Designing an antibody Fv against a Chloroflexota response regulator domain

A phenylalanine, set just after a proline in a loop, is the most distinctive residue of this site, with leucines and acidic residues on the helices around it. The target is a response regulatory domain-containing protein from a Chloroflexota bacterium, and the binder is an antibody Fv. All structures and outcomes here are predictions drawn from a modelled interface, not measurements.

Target sequence: MSRARVLLLEDDMALRGLLHEALVAEDFDVLGFENVEDLRAAAADGGGDIIVADFWGGGQRTLLDSDRQEIQDLARMLPMILLTGRIWAAETSADELGARALIRKPFDLDDLLQTVEQIVQS

Starting design: VH: EVQLQQSGPELVKPGASVKISCKASGYTFRRGIINWVKQSPEKSLEWIGEMYVRKDKITYNQNFKAKATLTVDQSSSTAYMQLKSLTSEDSAVYYCARGIIIYDSYAGVYFGVWGTGTTVTVSS VL: DIQMTQSPASLSASVGATVTITCRTSENIENLLAWYQQRQGKSPQLLVYAASRLADGVPSRFSGSGSGTQYSLKINSLQSEDVARYYCQHAYRGRSTFGGGTQLEIK

Modelled complex:
């Protein structure tokens, strides 16, 4: 019996596998995605309870307006945790993006798992 | 605070077995990864294996697969390592350590907290 | 198998000096590298993770650097409490390897 269904967006196969394994070990049901289009379709079908995403903004100082809009659109559909490499994270906040959390790399994987648990319990 | 309290020193005869305990506190034990490390009298460190407690999944260093057996008791938050068929080469200090998975561009496992250490002396 | 070659094996320096300990790897380990300090009679303690990130509570006179196959631990303004043995570690999950260690003494 799963605690909730996580829609996991991560295009790196090794990191997606790590997150998938960790979340399943915590009794979550997990659907992994490589791209936003497939994730959005799954969310629109009522196919998940929370989004965990590591996708946007590699190397740029600020998010592109199109990326920001994409994040905000997804965050309106489901509670969302953003995982970020850094640069654009200094220029915005989870609240500004409509997300429940913005977690900066590098981070302890247990902190992510705790955050997922807290959000799905509320 | 995270603590790993290990059982006391062991003086054993060649051919015997010993079981070392590592009692964890200060974190959610079932989410943890417990690692075991041997420190020789010459101060070299060797990784023995890891226990991913939630999944009861064990990964051994091949050099220790015939020597060590890792187990856990989740109800007491205690990890165990049994060493069998002891020889003088097994005389060492043995540590448990809590692994922390750090997510970045690549994920790594770092030993954030080490146990108190258990000295095993195998006497002829 | 990844080989971790730590140097020097021992070193002696005066209080206030800057010292550098090096860890070379047989292949690129993608910054999956830690440094540990072990004072005599104590358990090891994590100093640096992810090649360059200081663990909580570690004095800023310690720093880690490097990439690819070569990594360094630097201690600025050496203090007497820094007398210890230092180890590098390849922090790969499910297979971890330590360097041979470096004994640091005050002269």
């Amino acid at each position: 019996m799963s605690r909730a269904r996580v829609l996991l967006l991560e295009d790196d196969m090794a990191l997606r596998g790590l997150l998938h394994e960790a979340l399943v070990a915590e009794d979550f049901d997990v659907l992994g995605f490589e791209n936003v289009e497939d994730l959005r379709a799954a969310a629109a079908d009522g196919g998940g309870d929370i989004i965990v995403a590591d996708f946007w903004g590699g190397g740029q100082r600020t998010l592109l307006d199109s990326d920001r809009q994409e994040i905000q659109d997804l965050a309106r559909m489901l509670p969302m945790i953003l995982l970020t490499g850094r640069i654009w994270a200094a220029e915005t906040s989870a609240d500004e993006l409509g997300a429940r959390a913005l977690i900066r790399k590098p981070f302890d994987l247990d902190d992510l798992l705790q955050t997922v648990e807290q959000i799905v319990q509320s | 605070e995270v603590q790993l309290q290990q059982s006391g020193p062991e003086l054993v005869k060649p051919g015997a077995s010993v079981k070392i305990s590592c009692k964890a506190s200060g974190y959610t034990f079932r989410r943890g990864i417990i690692n075991w490390v041997k420190q020789s009298p010459e101060k070299s460190l060797e990784w023995i294996g890891e226990m991913y407690v939630r999944k009861d999944k064990i990964t051994y260093n091949q050099n220790f697969k015939a020597k060590a057996t890792l187990t856990v008791d989740q109800s007491s938050s205690t990890a165990y390592m049994q060493l069998k068929s002891l020889t003088s080469e097994d005389s060492a200090v043995y540590y448990c350590a809590r692994g922390i998975i750090i997510y970045d561009s690549y994920a790594g496992v770092y030993f954030g907290v080490w146990g108190t250490g258990t000295t095993v002396t195998v006497s002829s | 198998d990844i080989q971790m070659t730590q140097s020097p094996a021992s070193l002696s320096a005066s209080v206030g000096a800057t010292v550098t300990i090096t860890c070379r790897t047989s292949e690129n380990i993608e910054n999956l590298l830690a440094w540990y300090q072990q004072r005599q009679g104590k358990s090891p303690q994590l100093l640096v993770y992810a090649a360059s990130r200081l663990a909580d509570g570690v004095p800023s006179r310690f720093s880690g650097s490097g990439s690819g196959t070569q990594y360094s631990l630097k201690i600025n303004s050496l203090q007497s409490e820094d007398v210890a043995r230092y180890y590098c570690q390849h922090a790969y999950r499910g297979r971890s390897t330590f360097g041979g260690g470096t004994q640091l003494e005050i002269k």

Binder residues carry H: or L: for the heavy or light chain, and target residues have no prefix. Numbering runs sequentially along each chain.

At the start, CDR-H3 lies along the target's loop, making backbone hydrogen bonds from H:Y103 to F107 and from H:I101 to L109. Around it, basic residues form salt bridges, including H:R31 with E26 and H:R98 with D110. Each trial is compared with the working design, meaning the best so far.

Trial 1 is L:Y49G, and the modelled interface improves. Neither residue at this framework position makes steady contact with the target, so the effect is probably indirect. L:A50 now rests against P106 and H:K55 against E21, while H:R54 loses its polar links to A25 and D27, and H:I102 leaves F107. Removing the ring may let the neighbouring CDR-L2 settle closer. The replacement is kept.

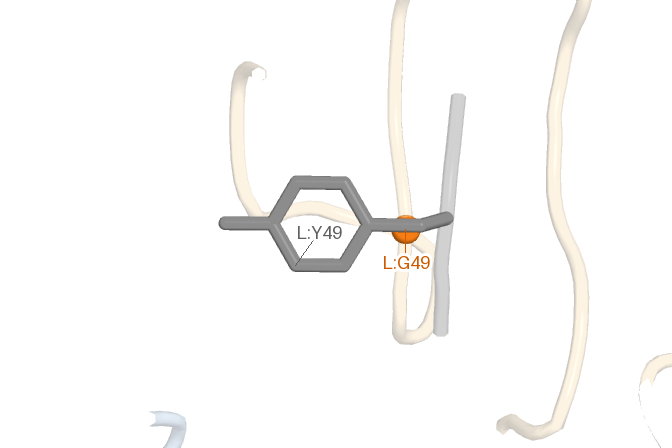
L:Y49G, with no target residue near enough to draw; close-ups show old side chains in gray, new ones in orange and target residues in blue. Here and below, any dashes link polar atoms that lie close in one sampled model; the text counts only contacts that most of the models share.

Trial 2, H:Y103F + H:D104Q in CDR-H3, is predicted to bind far more weakly. In the working design, the tyrosine hydrogen-bonds to E10 and D54 and nestles among L15, L19, L83, K105 and F107, while H:D104 touches P106. The variant loses a hydroxyl and a negative charge, but it cannot be placed reliably, and neither loss can be singled out.

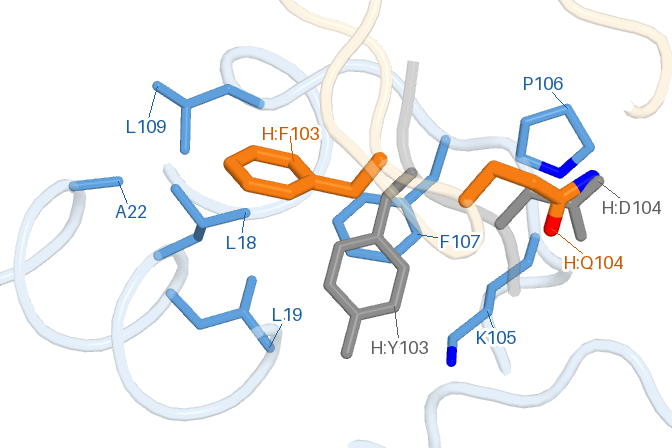
H:Y103F + H:D104Q, with target residues including L19, K105, P106 and F107.

With H:Y103A + H:D104E in trial 3, computed binding goes down sharply. Alanine gives up the ring that lies among the target's leucines, and glutamate keeps the charge on a longer arm. Lost packing is a plausible cause, though the pose is uncertain and both positions change together.

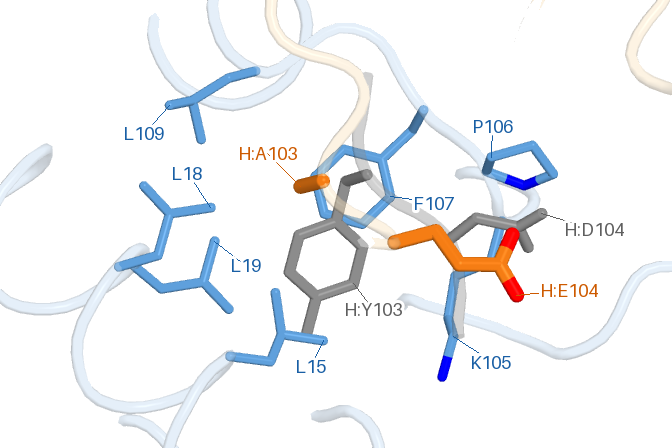
H:Y103A + H:D104E, with target residues including L15, P106 and F107.

Trial 4 makes H:Y103I alone, which scores above the working design and is carried forward. Isoleucine keeps the backbone bond to F107 and sits against L15, F107 and L109. The hydrogen bonds to E10 and D54 disappear, so they are evidently dispensable. A compact, branched hydrocarbon may suit this greasy patch better, which also casts suspicion on H:D104Q in trial 2.

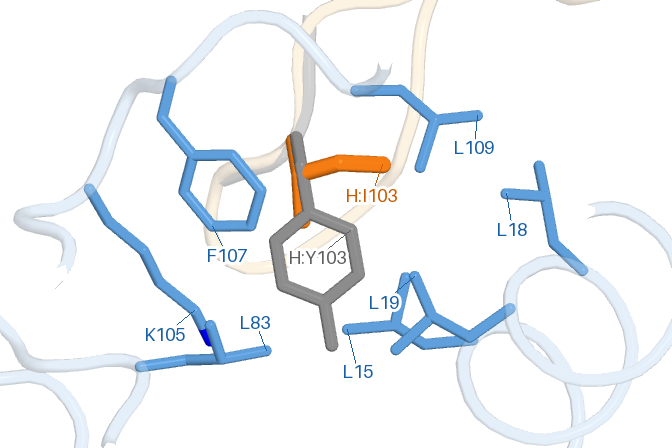
H:Y103I among target residues including L15, L83, F107 and L109.

In trial 5, H:I103D, the modelled interface deteriorates badly. No trustworthy pose emerges, but the likely problem is a carboxylate where isoleucine meets L15, F107 and L109. Stripping water from a charge is costly, and nonpolar neighbours offer little in return.

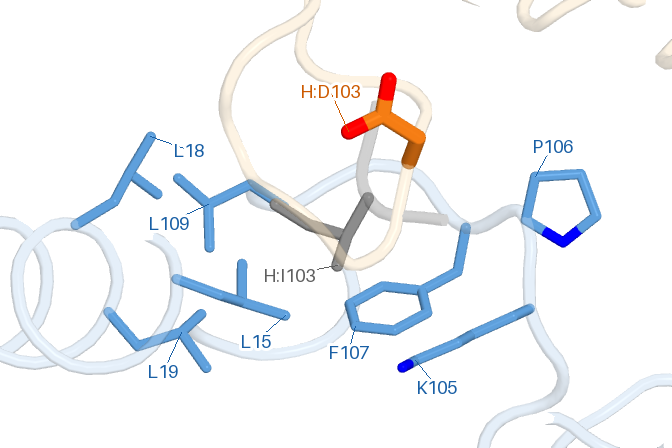
H:I103D laid onto the earlier design's pose, near L15, F107 and L109.

Trial 6, H:I103M + H:D104F, is much less likely to bind, by the model. Its placement is too uncertain to read contacts from. Methionine is hydrophobic but more flexible than isoleucine, and phenylalanine cannot make the salt bridge that H:D104 now forms with R86. Either replacement could be responsible.

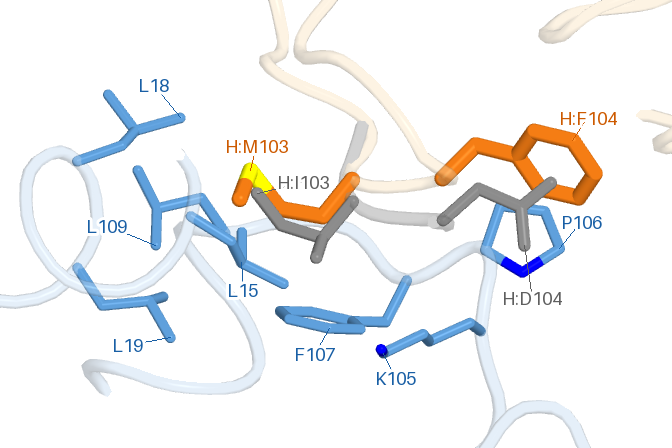
H:I103M + H:D104F, with target residues including L15, P106 and F107.

Trial 7 is H:I101N, also in CDR-H3, and it scores far below the working design. Asparagine retains both the backbone bond and the packing with L109, and L:S52 gains a hydrogen bond to R86, so the contacts do not explain the drop. Possibly a polar amide is a poor partner for the leucine surface.

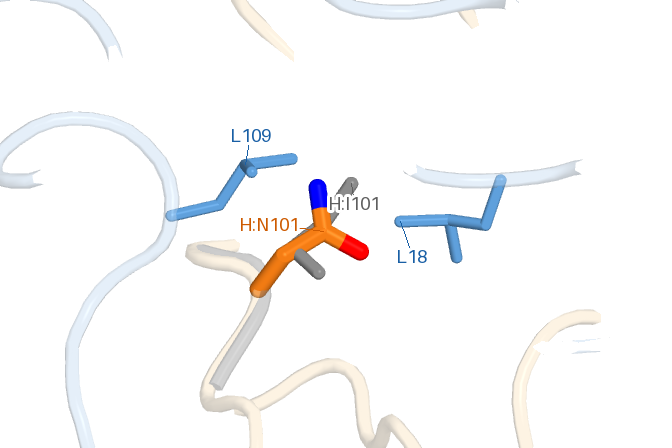
H:I101N beside the target's L18 and L109.

Trial 8 combines H:R31K + H:S105E and is predicted to bind more tightly. In CDR-H1, lysine keeps the arginine's packing and salt bridge with E26. In CDR-H3, neither H:S105 nor H:E105 has a lasting target contact, and elsewhere H:K55 slips off E21. These contacts leave the gain unexplained, and neither replacement can take the credit alone. Both join the working design.

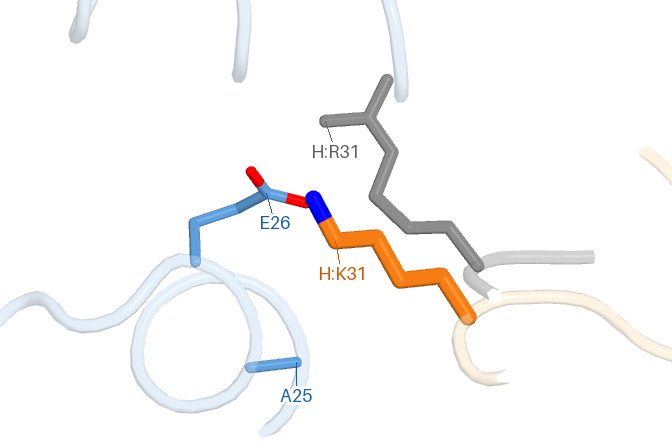
H:R31K beside the target's A25 and E26.

With H:Y52Q in trial 9, computed binding is essentially unchanged. This CDR-H2 tyrosine only grazes E21, and glutamine makes no steady contact, suggesting that the ring contributes little. The working design keeps its tyrosine.

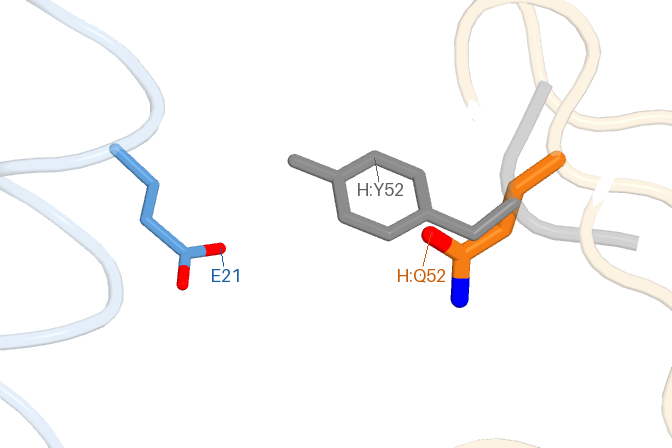
H:Y52Q near the target's E21.

Trial 10, L:E30Y + L:R93K, scores about level with the working design and is not adopted. The CDR-L1 position does not engage the target as either glutamate or tyrosine. In CDR-L3, lysine loses the arginine's faint touch on L18. Elsewhere L:R53 reaches F107, with no net benefit.

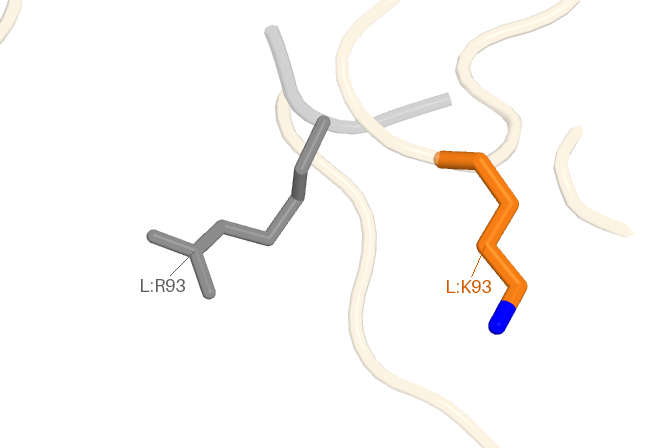
L:R93K, with the old binder laid onto the new pose and no target residue near enough to draw.

Trial 11 introduces H:I101P, and the modelled interface deteriorates greatly. Proline keeps the packing and backbone bond with L109 but loses the contact that isoleucine now has with L18. New contacts from H:D104 to K105 and from L:R53 to F107 and D108 do not compensate. Proline may strain the loop, and together with asparagine it suggests that this position needs an extended hydrophobic side chain as well as its backbone bond.

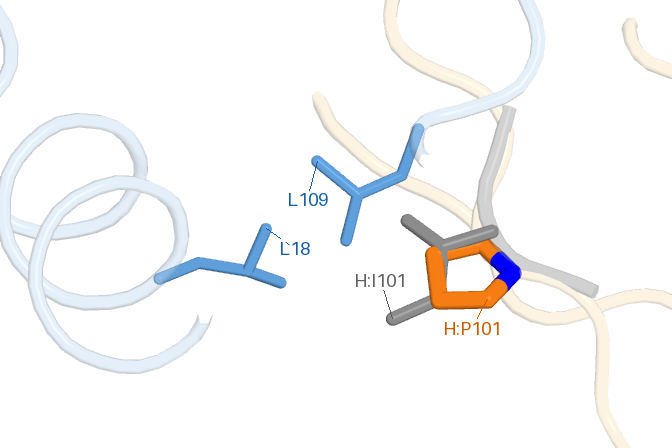
H:I101P beside the target's L18 and L109.

Trial 12, L:A50G in CDR-L2, is predicted to bind much more weakly. Alanine leans on P106, and glycine loses that contact. L:R53 also loses both P106 and its salt bridge with D111, although H:I102 picks up F107 and D108. The methyl group may seat this loop against the proline, or glycine may make the loop too mobile.

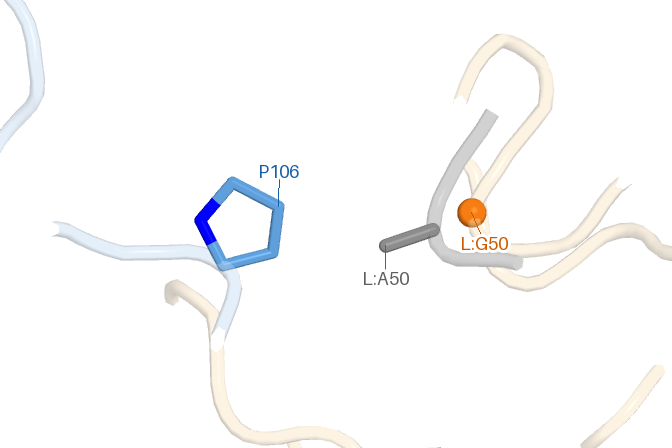
L:A50G beside the target's P106.

In trial 13, H:K57R + L:E30Y, computed binding holds roughly steady. In CDR-H2, arginine just brushes E21 where lysine has no stable contact, and H:K55 returns to E21. L:Y30 again finds no partner. These marginal changes appear to add little, and neither replacement is kept.

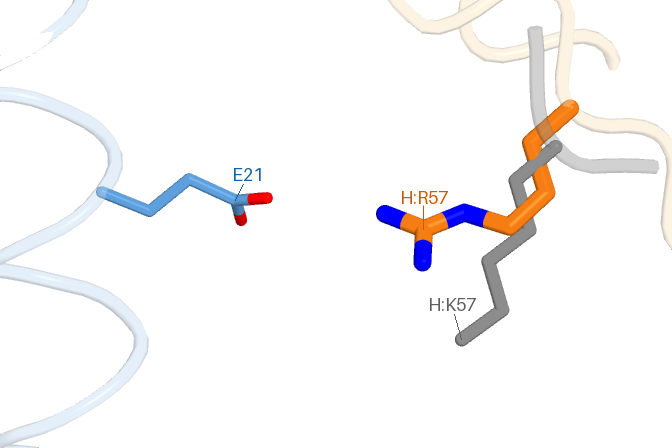
H:K57R near the target's E21.

Trial 14 pairs H:Y52Q + H:K57R and is about as likely to bind as the working design, by the model. The tyrosine's glancing contact with E21 goes, and neither new side chain holds the target. Both positions seem peripheral, and the working design stands.

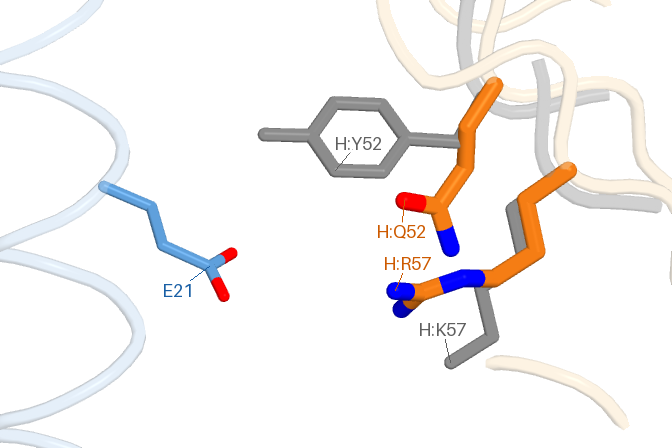
H:Y52Q + H:K57R near the target's E21.

Trial 15 takes L:R93K alone, and the modelled interface is much the same. The charge is conserved and only the fleeting contact with L18 is lost, apparently at little cost. The arginine stays.

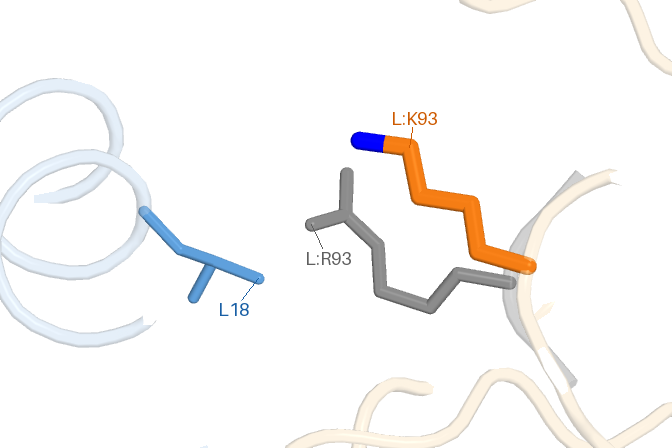
L:R93K near the target's L18.

Trial 16, L:E30Y alone, scores on a par with the working design and is left out. Neither side chain has a steady target contact, which probably explains why trading an acid for an aromatic ring matters so little.

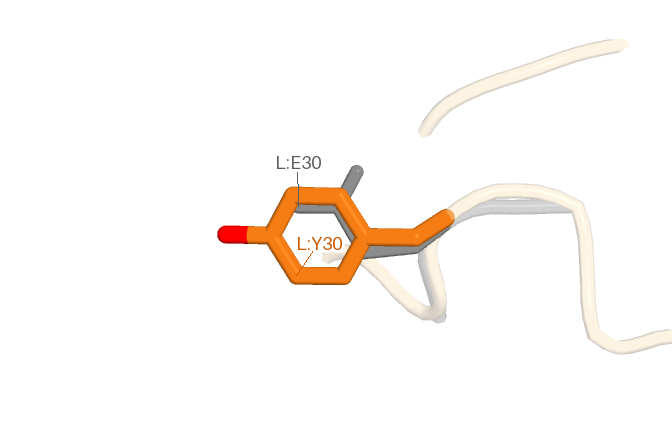
L:E30Y, with no target residue near enough to draw.

The best design overall comes from trial 8 and carries H:R31K + H:Y103I + H:S105E + L:Y49G. It is predicted to bind far more tightly than the start, and its interface is modelled with confidence.

Final design: VH: EVQLQQSGPELVKPGASVKISCKASGYTFRKGIINWVKQSPEKSLEWIGEMYVRKDKITYNQNFKAKATLTVDQSSSTAYMQLKSLTSEDSAVYYCARGIIIIDEYAGVYFGVWGTGTTVTVSS VL: DIQMTQSPASLSASVGATVTITCRTSENIENLLAWYQQRQGKSPQLLVGAASRLADGVPSRFSGSGSGTQYSLKINSLQSEDVARYYCQHAYRGRSTFGGGTQLEIK

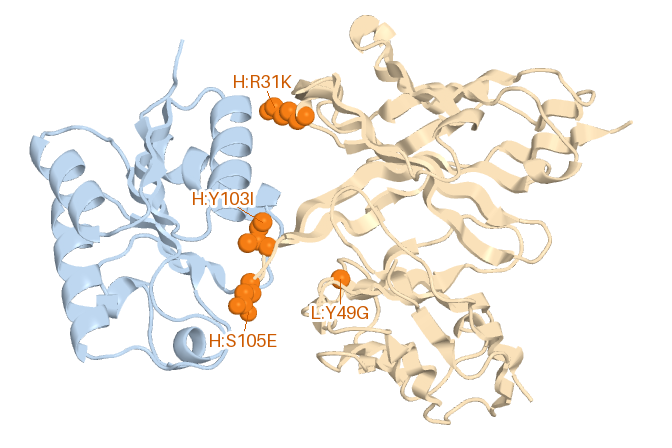
The whole final complex, with the target pale blue, the binder pale orange and side chains that differ from the start as orange spheres.

For this target, the predictions favor a CDR-H3 that pairs its backbone with F107 and L109 and presents branched hydrophobic side chains: H:I101 against L18 and L109, and H:I103 against L15 and F107. P106 is covered by H:I102, H:D104, L:A50 and L:R53, with glycine preferred over tyrosine at neighbouring L:49. Complementary charges surround this core, pairing H:K31 with E26, H:R54 with E21, H:R98 with D110, L:R53 with D111 and H:D104 with R86.

The predictions argue against aspartate at H:103, asparagine or proline at H:101, and glycine at L:50. Keeping H:D104 looks prudent, although it is only ever replaced alongside H:103. The replacements tried at H:52, H:57, L:30 and L:93 make little predicted difference.